# Side-chain replacements in a minibinder against an Omp19 domain protein

A leucine on a target loop, with an aspartate beside it, is the landmark of this site. The target is an alkaline proteinase inhibitor/outer membrane lipoprotein Omp19 domain-containing protein from Methylobacteriaceae, possibly just one domain of it.

Target sequence: MVATGRSSVVGSWNATDAAGSCKVSLSSTPSLDLYKASAAGCGNKDLAKVSAWDFRDGEVYLYQPGGTVTARLRQAGGGLEGALSKSGAQLSMAR

Starting binder, 82 residues: GFISKSELSPAERRIADRLFRAAKRNGLRAYFYFKRVPSGSKIIVYLPDSDEWFLYFNSPDAPNEWRRQDLKTTAEIRAALQ

Modelled complex:
């Protein structure tokens, strides 16, 4: 399988939502069937809990402990765009 | 109780095969423990090289919907195994 798209989103992102901006890091380090992620300085409580991610069907899925999907983000213009799953509020990530 | 790999249901087999493939693809030594409790099925995964424990679990009314918990403390690990 060709690993397209996933490697292109690995790295540090500036995440922005209604609660402000923070850093979300998407690592290439495996976490069994997912990949390691972290969030720093986030005002949104669900975004702050992000600990893992995966790349599925061209989209980035962010997970928090317990397996809850925090956000599902599509690729848009070099960034990532979507909504926080709990509130429906907009989340964008840029670098 | 704990069950063997040959006793897995189709739902348990599907996720177990996904996890086996993930461990192999990423070059991870992994130990797998399969268990059924009244609240559903459990798959516990231990990665000895990084000392990491994972719990995958479902519920009886949605057997193909699995969630993952990263087990961080001795208490969590003990609870998952029992």
């Amino acid at each position: 399988m060709v690993a397209t798209g996933r490697s292109s989103v690995v790295g540090s992102w500036n995440a922005t939502d209604a609660a402000g901006s923070c850093k979300v890091s998407l690592s290439s380090t495996p976490s069994l069937d997912l990949y390691k992620a972290s969030a720093a300085g986030c005002g949104n409580k669900d975004l702050a809990k992000v600990s893992a991610w995966d790349f599925r069907d061209g989209e980035v899925y962010l997970y928090q402990p317990g397996g809850t999907v925090t956000a599902r983000l599509r690729q848009a213009g070099g960034g990532l765009e979507g909504a926080l799953s709990k509130s429906g509020a907009q989340l964008s990530m840029a670098r | 109780g704990f069950i063997s790999k040959s006793e897995l249901s189709p739902a348990e087999r599907r996720i177990a095969d996904r996890l086996f493939r993930a461990a192999k693809r990423n070059g991870l030594r992994a130990y797998f423990y399969f268990k059924r409790v009244p609240s559903g099925s459990k798959i516990i995964v231990y990665l000895p090289d990084s000392d990491e424990w994972f719990l995958y679990f479902n519920s009886p009314d949605a057997p193909n919907e699995w969630r993952r918990q990263d087990l961080k403390t001795t208490a969590e690990i003990r609870a998952a195994l029992q």

All structures and binding changes here come from a model's assessment of each interface and are computed, not measured.

Initially, binder L19, L28, V45, F54 and Y56 surround target L32, while binder N26 hydrogen-bonds to its backbone. Target D33 forms salt bridges with binder R18 and R68 and a hydrogen bond with binder Y56. The binder's fourth strand also meets a second target loop at G66 and G67. Each mutant is compared with the reference, the best design so far.

## R68D

This mutant ranks far worse than the starting design. Besides pairing with target D33, binder R68 hydrogen-bonds to target S31 and lies against L34. Aspartate is much shorter and would bring like charges together, which probably explains why no reliable binding mode emerges.

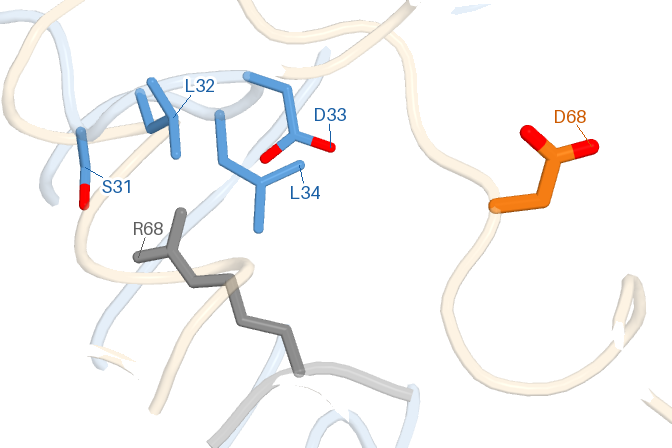
R68D laid onto the earlier pose near target S31, L32, D33 and L34, with the old side chain gray, the new one orange and target residues blue. In every panel, a dashed line is a polar contact in that particular model; the description keeps to bonds found in a majority of the models.

## A22K + E52D + R67H + R68F

Predicted affinity decreases sharply. In the reference, binder A22 touches target D33, binder E52 pairs with target K36, and the two arginines engage the target loops. The mutant cannot be placed with confidence. Losing the polar bonds of R68 is a plausible cause, but no replacement is isolated.

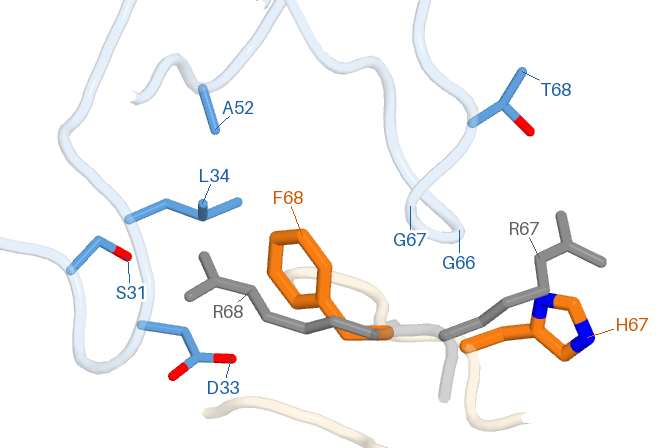
R68F and R67H near target S31, D33, L34, G66 and G67.

## L28M

L28M is predicted to be advantageous and enters the reference. Leucine in this binder loop contacts target L32, whereas methionine also reaches target P30. Its longer, flexible side chain seems to cover more of this nonpolar patch.

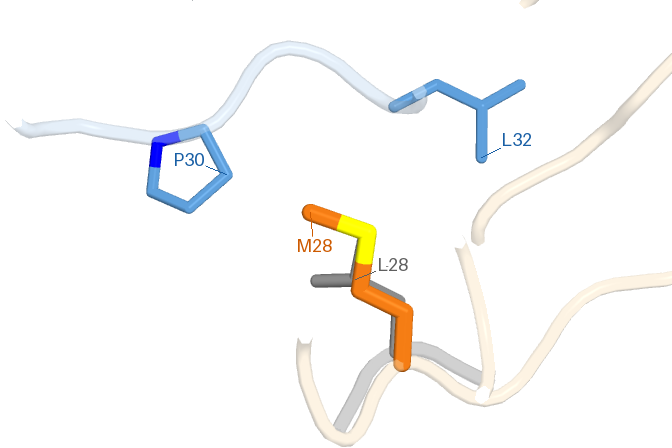
L28M beside target P30 and L32.

## A23P

This replacement is predicted to be severely damaging. Binder A23 only grazes target L32, yet the mutant has no convincing bound position. Proline lacks a backbone hydrogen-bond donor and likely distorts the first helix, which carries binder R18, L19, A22 and N26.

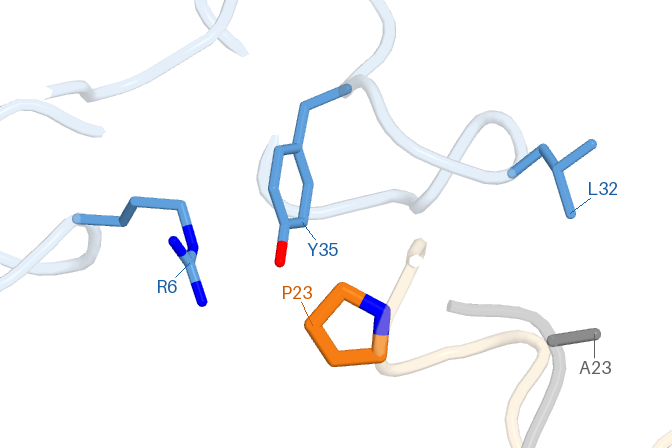
A23P laid onto the earlier pose, with target R6, L32 and Y35.

## P60V

P60V is predicted to be tolerated, ranking about level with the reference, which stays. Neither proline nor valine in this binder loop makes lasting contact with the target.

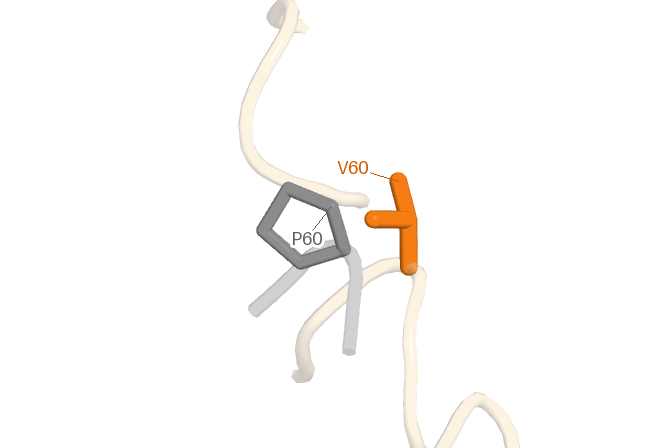
P60V, with no target residue close enough to draw.

## A22M + N26A + L47I + R67M

Together these are predicted to diminish binding greatly. Binder L47 and R67 only brush the target in the reference, but A22 sits against target D33 and N26 bonds to the backbone of target L32. No dependable complex results. Crowding by methionine at 22 or loss of the asparagine amide could each contribute.

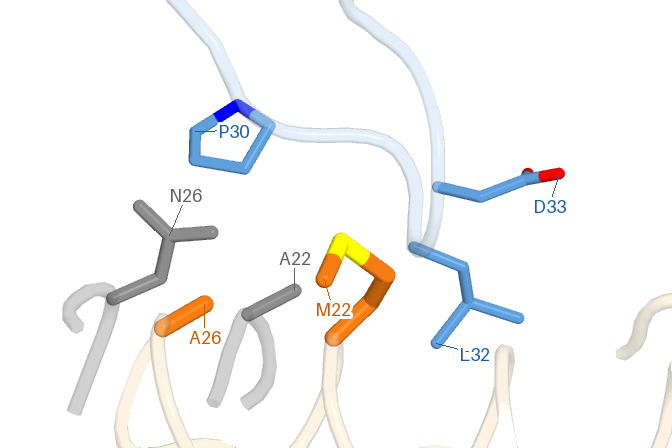
A22M and N26A near target P30, L32 and D33.

## D70E

The mutant ranks better and becomes the reference. On the fourth strand, binder D70 has no steady partner, and the longer glutamate only skims target S31. Elsewhere, binder L47 gains contact with target L32 and binder F54 with target S31, while M28 loses its contacts. The binder may settle differently, but these changes do not clearly explain the gain.

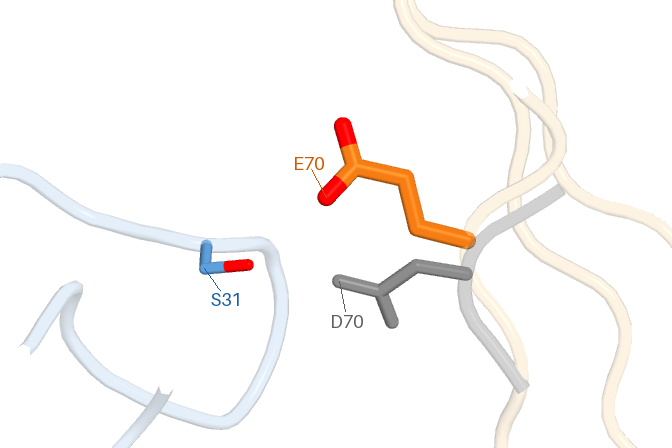
D70E beside target S31.

## L19W

With L19W, predicted affinity decreases steeply. Leucine on the binder's first helix fits against target L32 and D33, whereas the tryptophan mutant finds no reliable placement. The large indole ring probably lacks room here.

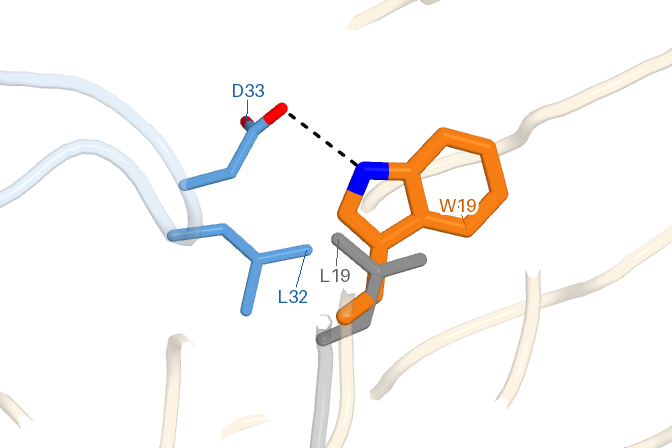
L19W beside target L32 and D33.

## L19H + N26F + Y56V + R68W

This combination ranks far worse. Binder H19 retains the leucine's neighbours, but F26 loses the bond to the target backbone, and V56 loses the bond to target D33. Binder W68 rests against target L32, P65, G66 and G67 without any of the arginine's polar bonds. New aromatic contacts apparently cannot compensate for the lost network.

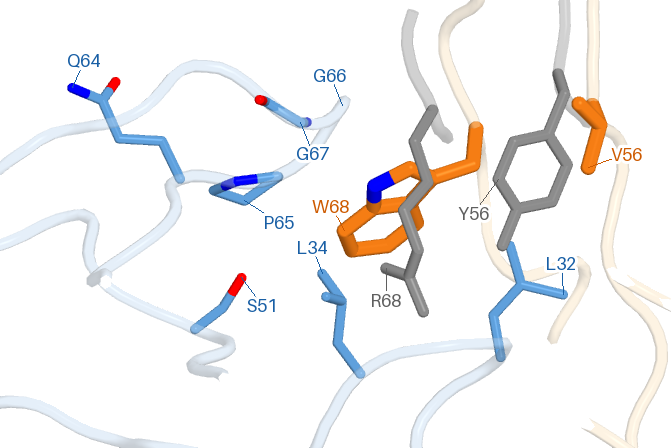
R68W and Y56V with target L32, L34, P65, G66 and G67.

## F54Q

F54Q is predicted to be strongly damaging. Phenylalanine on the binder's third strand covers target S31 and L32, while glutamine scarcely reaches S31. Binder L47 also leaves target L32, although M28 regains its contacts. A polar amide seems a poor neighbour for the target leucine.

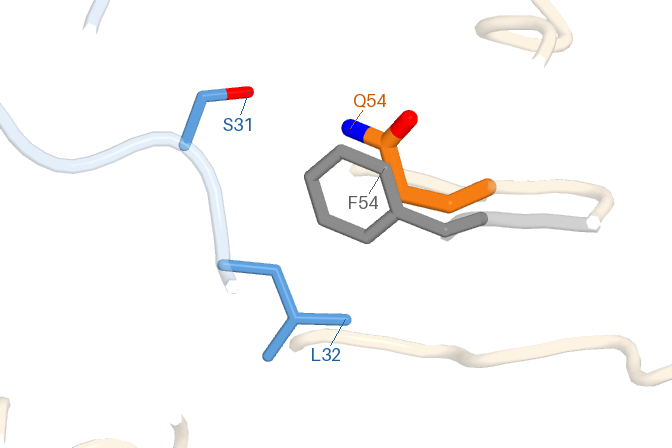
F54Q near target S31 and L32.

## F54L

Leucine at the same position is predicted to be tolerated, and the reference keeps F54. Binder L54 still meets target L32, M28 returns to target P30 and L32, and binder E52 gains a hydrogen bond to target S31. Set beside F54Q, this suggests that hydrophobicity matters more here than an aromatic ring.

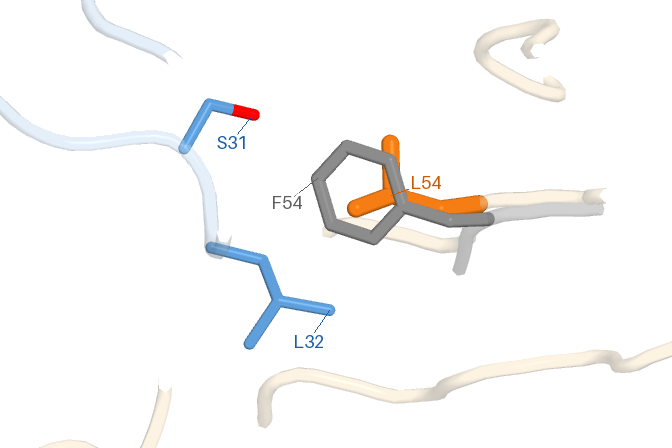
F54L near target S31 and L32.

## A22V + R67T + R68M + E70S

These replacements are predicted to diminish binding severely. The reference's arginines bond to target S31, D33 and G66, whereas the mutant's placement is uncertain. Methionine offers length without charge or hydrogen-bond donors, a likely liability at 68, though the other replacements may contribute.

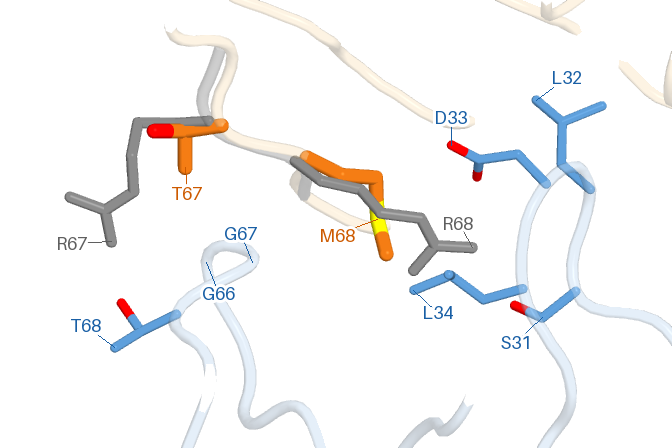
R68M and R67T laid onto the earlier pose near target S31, D33, L34 and G66.

## N26I + F54S + R67H + R68K

The mutant ranks much worse, with no trustworthy complex. Lysine keeps the positive charge suited to target D33 but lacks arginine's forked hydrogen-bonding group. We cannot judge it alone, because binder N26 and F54, both partners of target L32, change too.

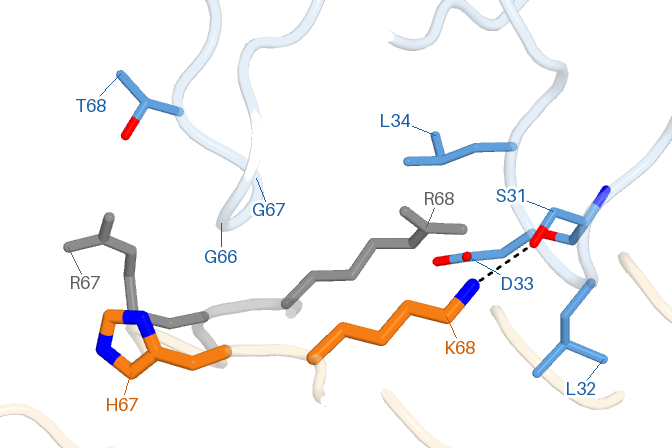
R68K and R67H near target S31, D33, L34 and G66.

## K24R + P60V + Q69V + K72L

Predicted affinity increases, and all four replacements pass into the reference. Binder positions 24 and 60 remain without steady contacts. Where Q69 and K72 also had none, V69 now rests on target G66 and L72 on target P65. Binder E70 gains a hydrogen bond to target S51, and M28 recovers its contacts.

In exchange, binder L47 leaves target L32, F54 leaves target S31, and R68 loses a backbone bond to target G66. Nonpolar coverage of the second loop plausibly outweighs these losses, although no single replacement can take the credit.

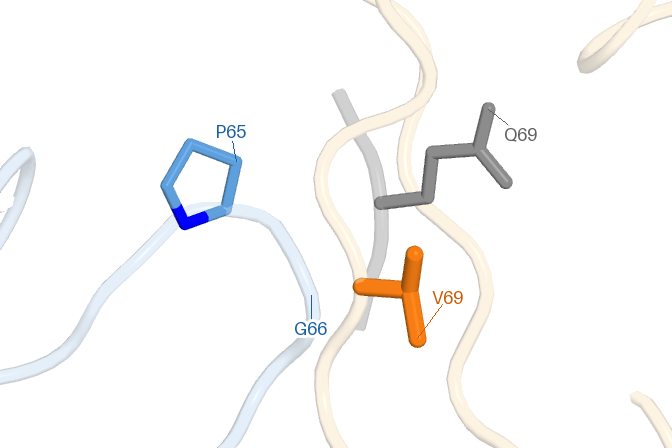
Q69V beside target P65 and G66.

## Y33W

Predicted affinity is essentially unchanged, so the reference stands. Neither ring at this position on the binder's first strand steadily touches the target. The salt bridge from binder R68 to target D33 disappears, and the contacts do not explain why this has no evident cost.

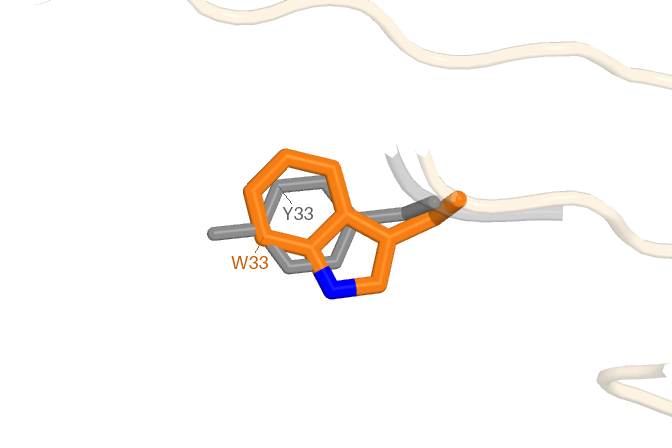
Binder Y33W, with no target residue close enough to draw.

## L19Q + N26Q + R67N + E70D

This set is predicted to be highly damaging. In the reference, binder L19 and N26 hold target L32, R67 bonds to target G66, and E70 bonds to target S51 and P65. The mutant has no credible binding mode. Added polarity at 19 and altered reach at the other positions are possible causes that cannot be separated.

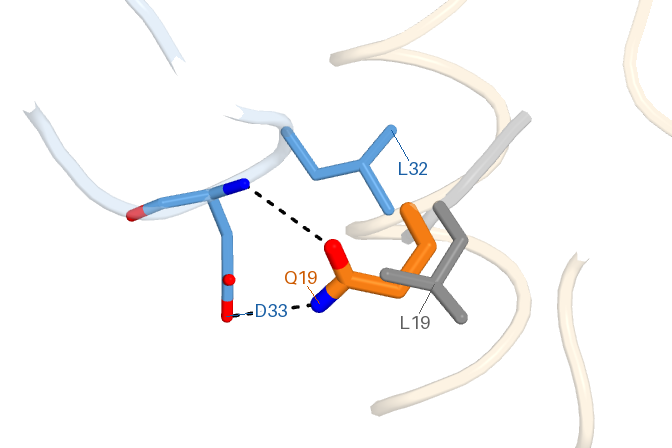
L19Q beside target L32 and D33.

## The final design and what the target wants

The best design carries K24R + L28M + P60V + Q69V + D70E + K72L. It ranks far better than the start, with a confidently predicted interface.

Final sequence: GFISKSELSPAERRIADRLFRAARRNGMRAYFYFKRVPSGSKIIVYLPDSDEWFLYFNSVDAPNEWRRVELLTTAEIRAALQ

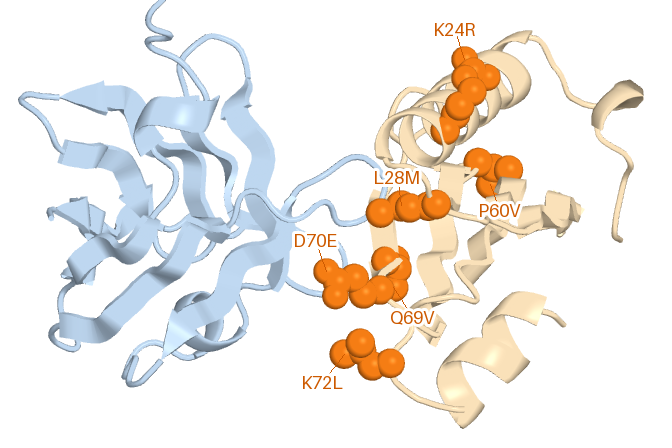
The final complex, with the target pale blue, the binder pale orange and side chains that differ from the start as orange spheres.

The predictions favor a hydrophobic pocket around target L32, built from binder L19, M28, V45, Y56 and either phenylalanine or leucine at 54. The favored designs also keep polar partners for that loop: binder R18, Y56 and R68 for target D33, R68 for target S31, and N26 for the backbone. Every mutant lacking R68 ranks far worse, though only aspartate is tested alone. At target P65 and G66, the predictions favor a set that includes nonpolar binder V69 and L72, with binder E70 reaching target S51.

They disfavor negative charge at binder position 68, tryptophan's bulk at 19, a polar side chain at 54, and proline at 23 within the first helix.